# Fitting a nanobody to a G-D-S-L family lipolytic protein

The starting design is a 120-residue nanobody that rests all three binding loops, CDR1 to CDR3, against loops and helices of a G-D-S-L family lipolytic protein from Bacteroidota. Every structure and outcome here is a computational prediction, not a measurement.

Target: MKYNRLIAFILFLAFHFPVLAQENEHHFANAIREFREIDKTNPPKPGSVLFIGSSSFTIWTDLEKYFPDIDIINRAFGGSTLSDQIYFAGDVVFPYLPRQIVIYCGENDLAFDDQLTTDEVFERFLTLYKIIRSELPDVSVLYVSMKPSPDRWHLAERFYEANRRIQRFIDEEQSLIYIDIWDSMLDSNGNPDPSLFLEDMLHMNEKGYDIWKKALEDKLIK

Starting nanobody: QVQLQESGGGLVQPGGSLRLSCAASGSIFDIYPMGWYRQAPGKQREQVATITSGGITNYADSVKGRFTISRDNAKNTVYLQMNSLKPEDTAVYYCNAKAFTGRGDMEESWGQGTQVTVSS

Co-folded model of the target and the binder:
């Protein structure tokens, strides 16, 4: 009777070992699997303009309607950081063979970690850029500056400083263009214009996206 | 999927106080607004108070000065302190949250509701 209970316990643990031995998945692994399912049923065109980054691109669900003459692939996933973009570059960038990449990311890095410095955010951006350039030597890259928002205005100095660091690097790089939306999203008093945002005062409404459209429209490759 | 669990409702006399709590769980990120809504019998659900992840609050005119919303982002929990309660505050109170899932989609979720009864 003791041996039967021990054997059953061992067999029970053995049947659960695949579950227990399953590595900790990245918390965005499901988002990546969803992109792969979309690609199977609706294969993207090679050489499209690829949008990557966080929720400001994720919730821009009608993005293609803002740029109707451009083949666009949106592979942004909400809540993501530059570290997530680095981790998943092989999944959300390289398979698409894009002619141009538009990046919006870095805001969450600073918002989720109050100990993260602007130099460290810049190094994450630089790491992502170098990975992209190494695999896609000739790809055009646009970086959209982190936005001012009422919900995150307490982070404004860190966002602005990180934006300036990134811009200074970009100004010295060919095939890398800085898209500055900061001033266009402020009101006449220099505060974030709340009329550009949804109820959460963080994510944009159509008026906010109209500003981003104007900033991008002459920089996207047809 | 986001799951919301309310607590803290009950029966109270006019002029009394209650504190509601709502905890969010599941595969979510805590960067989005949470709020409280209420529905009295035979009436439409109405917004009571909302709070963004950065602490920006909004209140219905009927509760300003009496109710205070607050949140603990580390616990994904929102609170509603209800003071100077009136019979008109009698309703089922619902927690609401908008969150991105691990897939990156935005989802809106509602709790089951908690009864607040203010009897004279």
């Amino acid at each position: 009777m003791k041996y039967n209970r021990l054997i059953a316990f061992i067999l029970f643990l053995a049947f659960h070992f695949p579950v227990l031995a399953q590595e900790n998945e990245h918390h965005f692994a499901n988002a990546i699997r969803e992109f792969r399912e979309i690609d199977k049923t609706n294969p993207p065109k090679p050489g499209s303009v690829l949008f990557i980054g966080s929720s400001s691109f994720t919730i821009w669900t009608d993005l293609e309607k803002y740029f109707p003459d451009i083949d666009i692939i949106n592979r942004a996933f909400g809540g993501s950081t530059l570290s997530d973009q680095i981790y998943f570059a092989g999944d959300v960038v390289f398979p698409y063979l894009p002619r141009q990449i538009v990046i919006y990311c870095g805001e969450n890095d600073l918002a989720f970690d109050d100990q993260l410095t602007t130099d460290e955010v810049f190094e994450r951006f630089l790491t992502l850029y170098k990975i992209i350039r190494s695999e896609l030597p000739d790809v055009s890259v646009l970086y959209v500056s982190m936005k001012p928002s009422p919900d995150r205005w307490h982070l404004a100095e860190r966002f602005y400083e990180a934006n300036r660091r990134i811009q200074r690097f970009i100004d010295e790089e060919q095939s890398l263009i800085y898209i500055d939306i900061w001033d266009s999203m402020l009101d006449s008093n220099g505060n974030p214009d709340p009329s550009l945002f949804l109820e959460d005062m963080l994510h944009m409404n159509e008026k906010g996206y109209d500003i981003w459209k104007k900033a991008l429209e002459d920089k996207l490759i047809k | 999927q986001v799951q919301l669990q309310e607590s803290g409702g009950g029966l109270v006399q006019p002029g009394g106080s209650l504190r509601l709590s709502c905890a969010a769980s599941g595969s979510i990120f805590d960067i989005y607004p949470m709020g409280w809504y209420r529905q009295a019998p035979g009436k439409q659900r109405e917004q009571v108070a909302t709070i963004t992840s950065g602490g920006i609050t909004n209140y219905a005119d009927s509760v300003k000065g009496r109710f205070t919303i607050s949140r603990d982002n580390a616990k994904n929990t929102v609170y509603l302190q209800m003071n100077s309660l009136k019979p008109e505050d009698t309703a089922v109170y619902y927690c609401n949250a908008k969150a991105f899932t691990g897939r990156g989609d935005m989802e809106e979720s509602w709790g089951q509701g908690t009864q607040v009864t203010v009897s004279s």

Numbering is sequential along each chain, without an antibody scheme. In CDR1, F29 meets target H27 and F28, while I31, Y32 and P33 meet target F112, H203 and D200, respectively. CDR2 gathers around target D151, and CDR3 contributes K98 and F100. Each variant builds on the best design so far, the baseline.

## CDR2 and CDR3 against the target's loops

Problem: What do T52A in CDR2 and G102Y in CDR3 do together?

Solution: They are predicted to destabilize the complex greatly, leaving no reliable pose. Alanine cannot keep T52's hydrogen bond to target D151, and tyrosine adds bulk where G102 grazes target H27, F28 and A31. Either could be responsible.

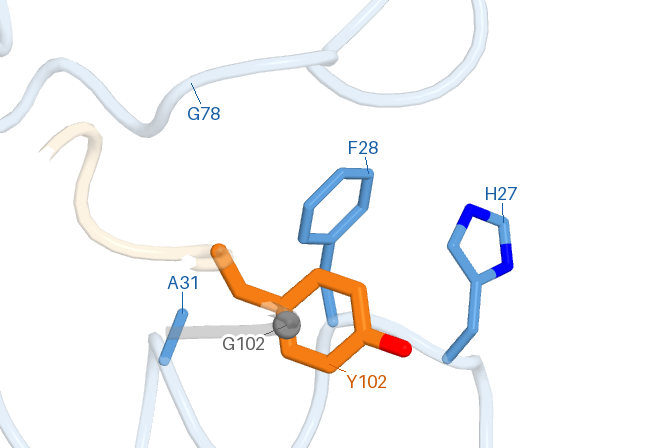
G102Y overlaid on the baseline pose near target H27, F28 and A31, with the old residue gray, the new orange and the target's blue. Only one of the repeated predictions is pictured each time, with dashes for its possible hydrogen bonds; some don't hold up in repeat predictions, and the text doesn't count them.

Problem: What about T52V alone?

Solution: Strong destabilization is predicted, with no dependable pose. T52 bonds to target D151 and rests against D200. Valine has nearly the same shape but no hydroxyl, which suggests that the hydrogen bond matters.

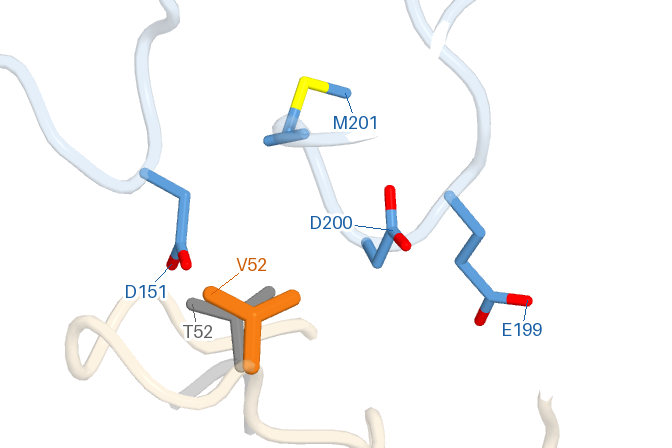
T52V overlaid on the baseline pose beside target D151 and D200.

Problem: How does G54Y in CDR2 fare with F100L in CDR3?

Solution: The pair is predicted to destabilize the complex severely, and its placement is uncertain. G54's backbone bonds to target D151, while F100 lies against target S55, I59, G78 and H203. Tyrosine might strain the loop, or leucine might underfill the ring's space.

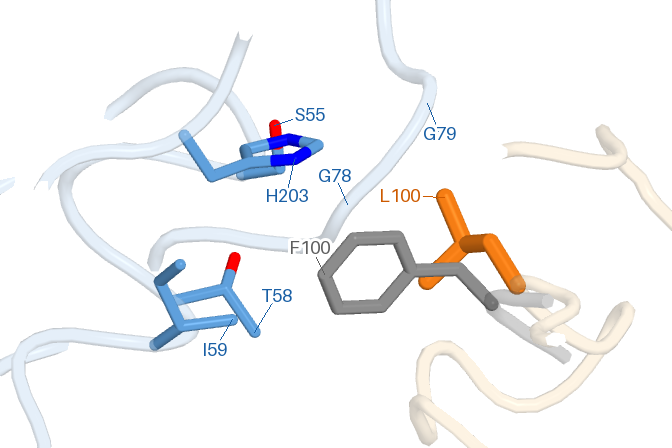
F100L overlaid on the baseline pose among target S55, I59, G78 and H203.

Problem: What follows from I56S in CDR2?

Solution: The modelled complex is greatly destabilized and has no clear pose. I56 covers target P150 and M201, a nonpolar patch that small, polar serine probably cannot match.

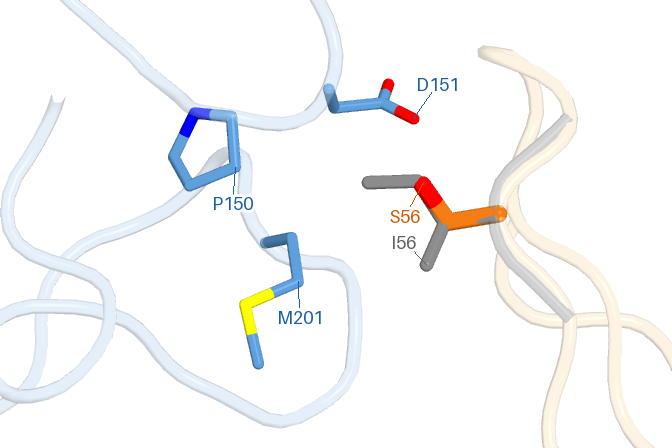
I56S overlaid on the baseline pose near target P150 and M201.

Problem: What does K98Y do in CDR3?

Solution: It is predicted to destabilize the complex sharply. No trustworthy pose emerges, but uncharged tyrosine cannot reproduce K98's salt bridge to target E199, a plausible cause.

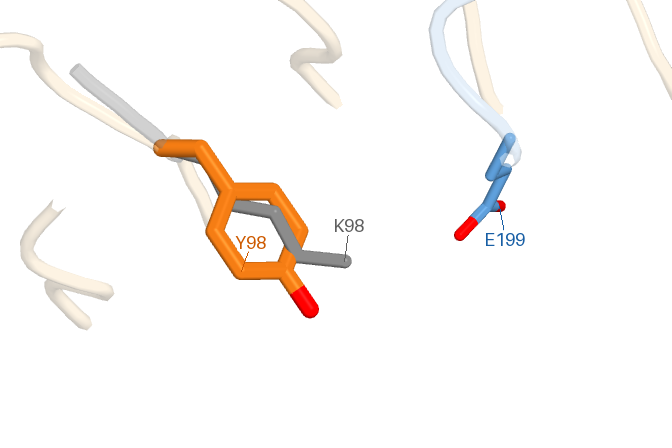
K98Y overlaid on the baseline pose beside target E199.

Problem: How do the CDR2 neighbors T52S and S53Y fare?

Solution: The prediction is heavy destabilization, without a settled pose. Both original residues hydrogen-bond to target D151. Serine keeps a hydroxyl but lacks threonine's methyl, and tyrosine carries its hydroxyl much farther out, so either might upset the fit.

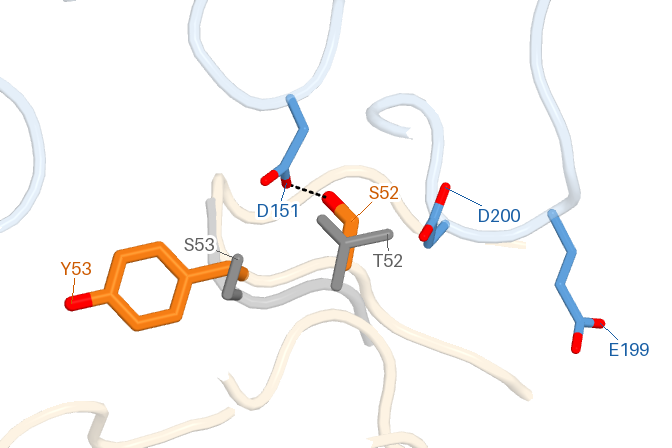
T52S and S53Y with target D151, E199 and D200.

Problem: What happens with F100W in CDR3?

Solution: This mutation is predicted to destabilize the complex. Tryptophan keeps target I59, reaches L198 and hydrogen-bonds to H203, but leaves S55 and G78. The pose shifts, perhaps to accommodate the larger ring.

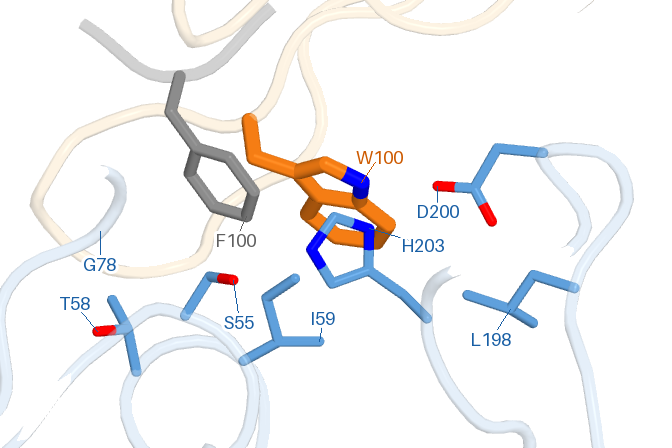
F100W among target S55, I59, G78, L198 and H203.

Problem: How does I56E fare in CDR2?

Solution: Glutamate is predicted to destabilize the complex greatly, leaving the pose unresolved. Like serine, it puts a polar group where isoleucine meets target P150 and M201, reinforcing the case for a hydrophobic residue.

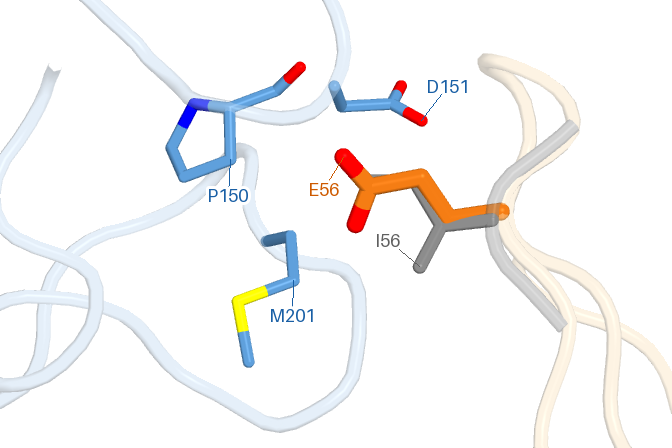
I56E overlaid on the baseline pose near target P150, D151 and M201.

## CDR1 and CDR2 at the acidic patch

Problem: What comes of Y32Q in CDR1 with S53E in CDR2?

Solution: Together they are predicted to stabilize the complex, and both enter the baseline. Position 32 trades contact with target H203 for a hydrogen bond to D151 and contact with D200. Binder I56 also reaches target D151. E53 replaces serine's hydrogen bond with a negative charge near that same aspartate, so glutamine may be offsetting a repulsion, though neither mutation is tested alone.

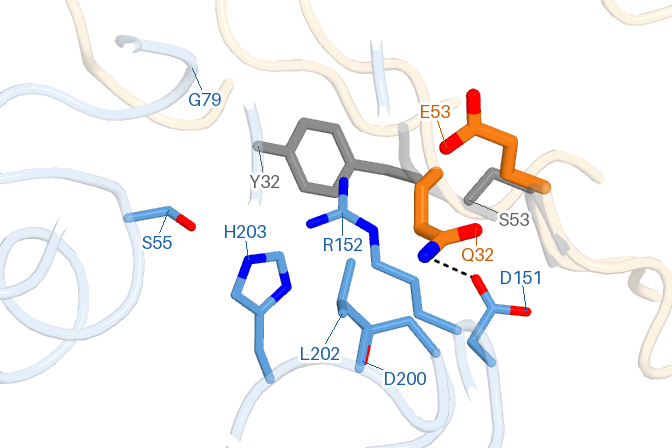
Y32Q and S53E with target D151, D200 and H203.

Problem: What does T52H do in CDR2?

Solution: Severe destabilization is predicted, with no reliable placement. Histidine can form hydrogen bonds, but its ring probably cannot copy threonine's compact fit against target D151 and D200.

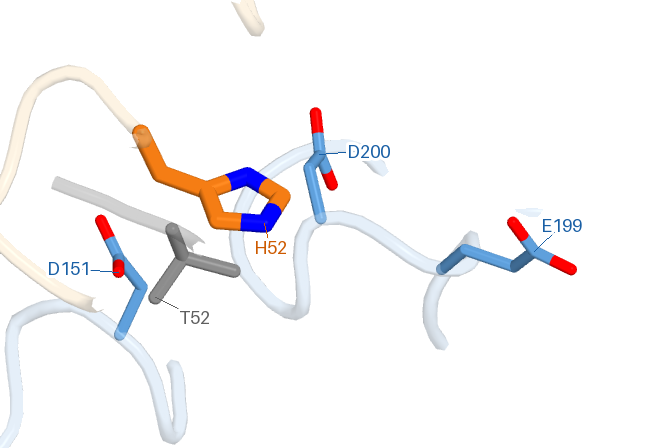
T52H beside target D151, E199 and D200.

Problem: How does P33L in CDR1 combine with E53Y in CDR2?

Solution: The variant is predicted to stabilize the complex and becomes the baseline. Leucine presses against target E199 and D200, which proline only brushes. Tyrosine hardly contacts target D151 but removes the like charge. Binder Q47 and T50 gain hydrogen bonds to target E199, Q32 reaches target H203, and I56 leaves target D151. Fuller packing and reduced repulsion may both contribute.

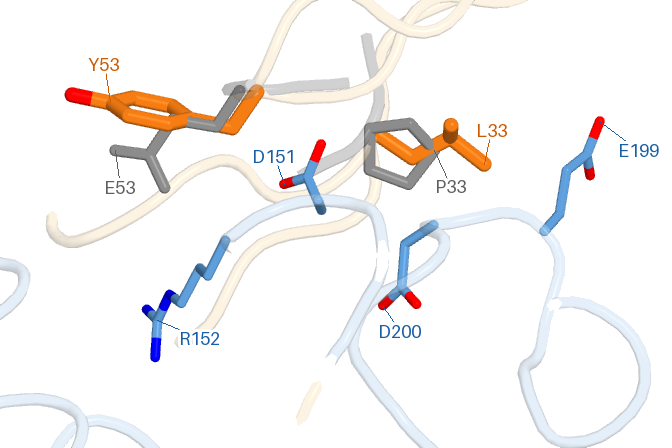
P33L and E53Y with target D151, E199 and D200.

## The helix facing CDR3 and the acidic loops

Problem: What is the effect of G104T in CDR3?

Solution: Predicted stability is essentially unchanged, so glycine stays. Threonine contacts target A31, E34 and F35 and hydrogen-bonds to E34. However, glycine's backbone bond to target G78 disappears, as does F100's contact with target H203. Gains and losses seem to cancel.

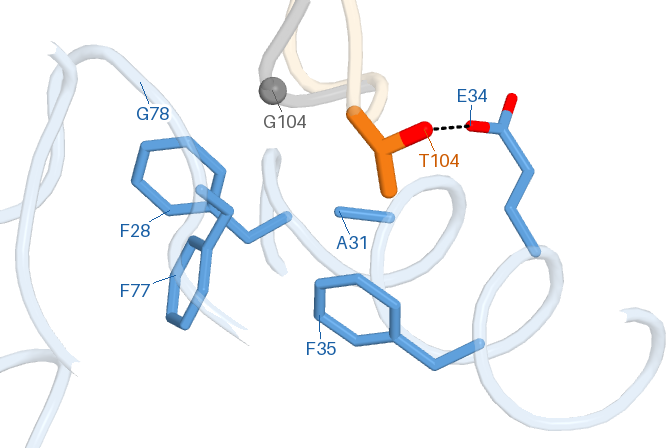
G104T near target A31, E34, F35 and G78.

Problem: What about L33Y in CDR1 with G54N in CDR2?

Solution: These mutations are predicted to destabilize the complex greatly. Tyrosine still meets target E199 and D200, while asparagine keeps the backbone bond to target D151, adds further bonds there and touches target H154. Yet binder Q47 and T50 lose their hold on target E199. That may contribute, but the contacts do not fully explain so large a decline.

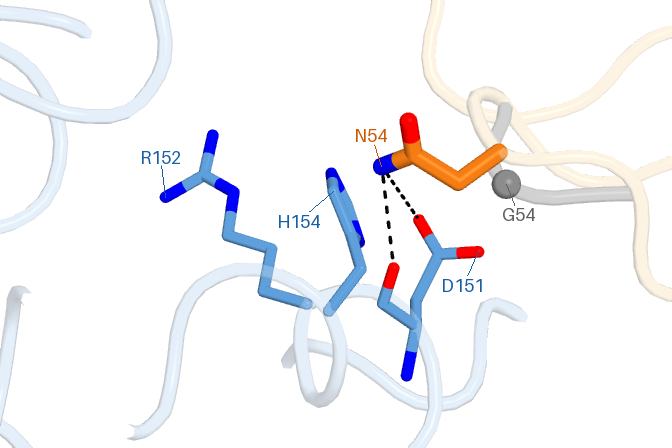
G54N beside target D151, R152 and H154.

Problem: How do L33K in CDR1 and G104R in CDR3 fare?

Solution: The computed complex is strongly destabilized, its pose uncertain. Long, charged side chains could disturb L33's packing against target E199 and D200, or G104's backbone bond to target G78. Nearby acids apparently do not guarantee a good site for positive charge.

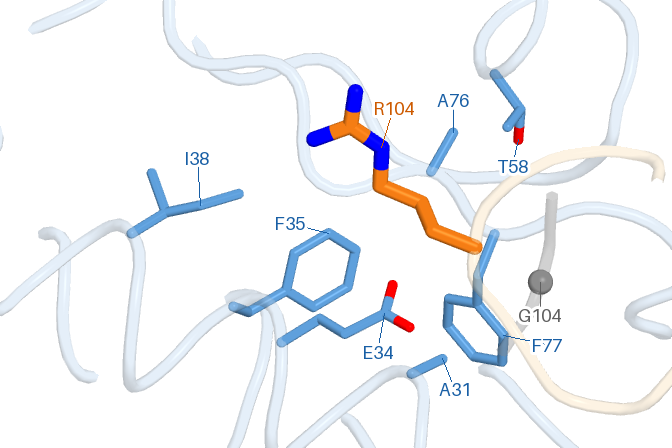
G104R near target A31, E34, F35 and F77.

Problem: What does G104L do alone?

Solution: Leucine is predicted to destabilize the complex. Like threonine, it contacts target A31, E34 and F35, sacrificing the bond to target G78 and F100's contact with target H203. It lacks threonine's hydrogen bonds to target E34, which may leave those losses uncompensated.

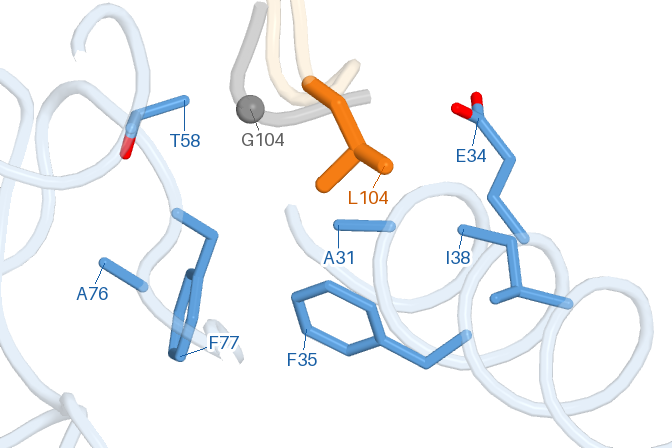
G104L near target A31, E34 and F35.

Problem: What results from G54R in CDR2 with M106N in CDR3?

Solution: A large destabilization is predicted, with no convincing pose. Arginine may crowd the site where G54's backbone bonds to target D151. M106 only skims target I59, D200 and H203, but its replacement could matter too.

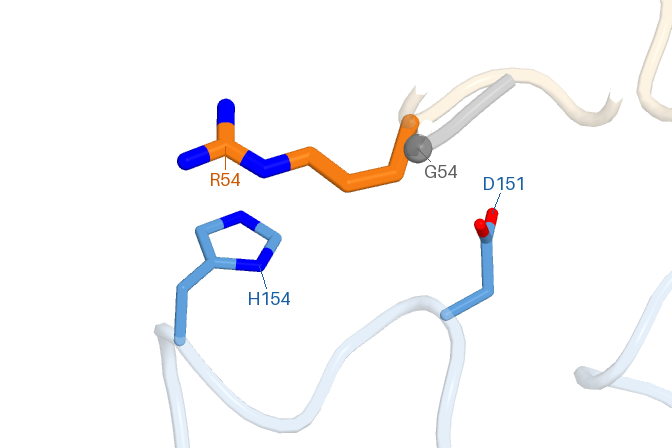
G54R beside target D151 and H154.

Problem: How does G102A fare in CDR3?

Solution: Alanine is predicted to stabilize the complex and joins the baseline. The pose shifts: position 102 now rests against target F28, and its backbone bond moves from target A31 to G78. Binder K98 regains its salt bridge to target E199, F100 reaches target L198, and R103 meets target A31. Binder D30, L33 and Q47 lose contacts with target F112, D200 and E199, respectively. One added methyl group seems to reseat the interface.

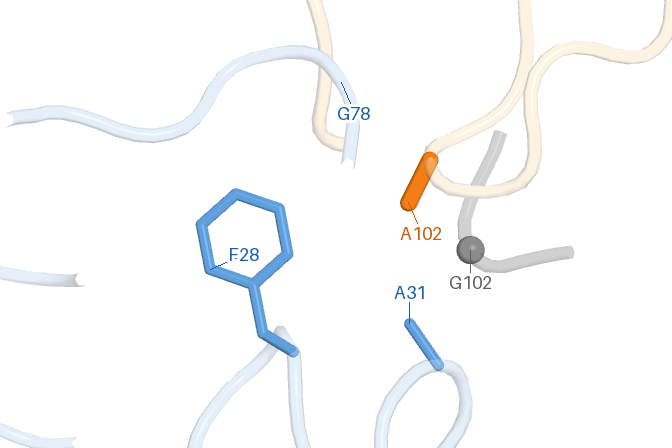
G102A with target F28, A31 and G78, the previous binder overlaid on the new pose.

## The whole interface

The best design carries Y32Q, P33L, S53Y and G102A, which together are predicted to stabilize the complex greatly relative to the start, with a confidently modelled interface.

Final nanobody: QVQLQESGGGLVQPGGSLRLSCAASGSIFDIQLMGWYRQAPGKQREQVATITYGGITNYADSVKGRFTISRDNAKNTVYLQMNSLKPEDTAVYYCNAKAFTARGDMEESWGQGTQVTVSS

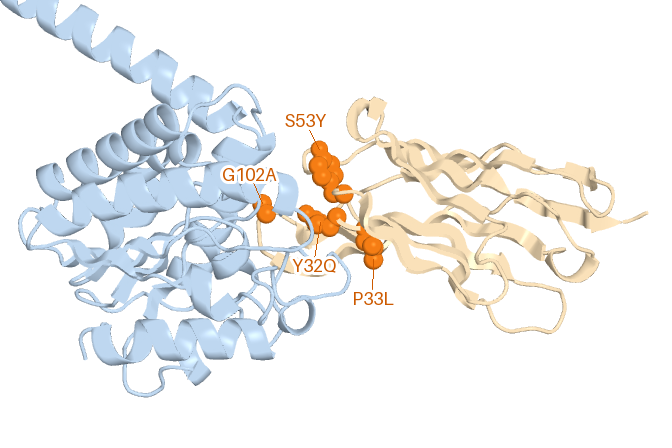
The final complex, with the target pale blue, the binder pale orange and side chains that differ from the start as orange spheres.

In CDR2, the predictions favor threonine at 52 and glycine at 54, both hydrogen-bonded to target D151, with hydrophobic I56 over target P150 and M201. They also favor glutamine at 32 against target D200 and H203, leucine at 33 against target E199, and uncharged tyrosine at 53, although these three are only tested in paired mutations.

In CDR3, they favor positive K98 opposite target E199, phenylalanine at 100 against target I59, L198 and H203, and a small alanine at 102 beside target F28 and G78. Binder R103 lies along the target helix and forms a salt bridge with its E34.

The predictions argue against replacing binder T52 or K98, making 56 polar, enlarging F100 or placing leucine at 104. Every variant that replaces G54 also fares poorly, though always alongside another mutation. Extra contacts alone do not ensure a more stable modelled complex, so weigh each against those it displaces.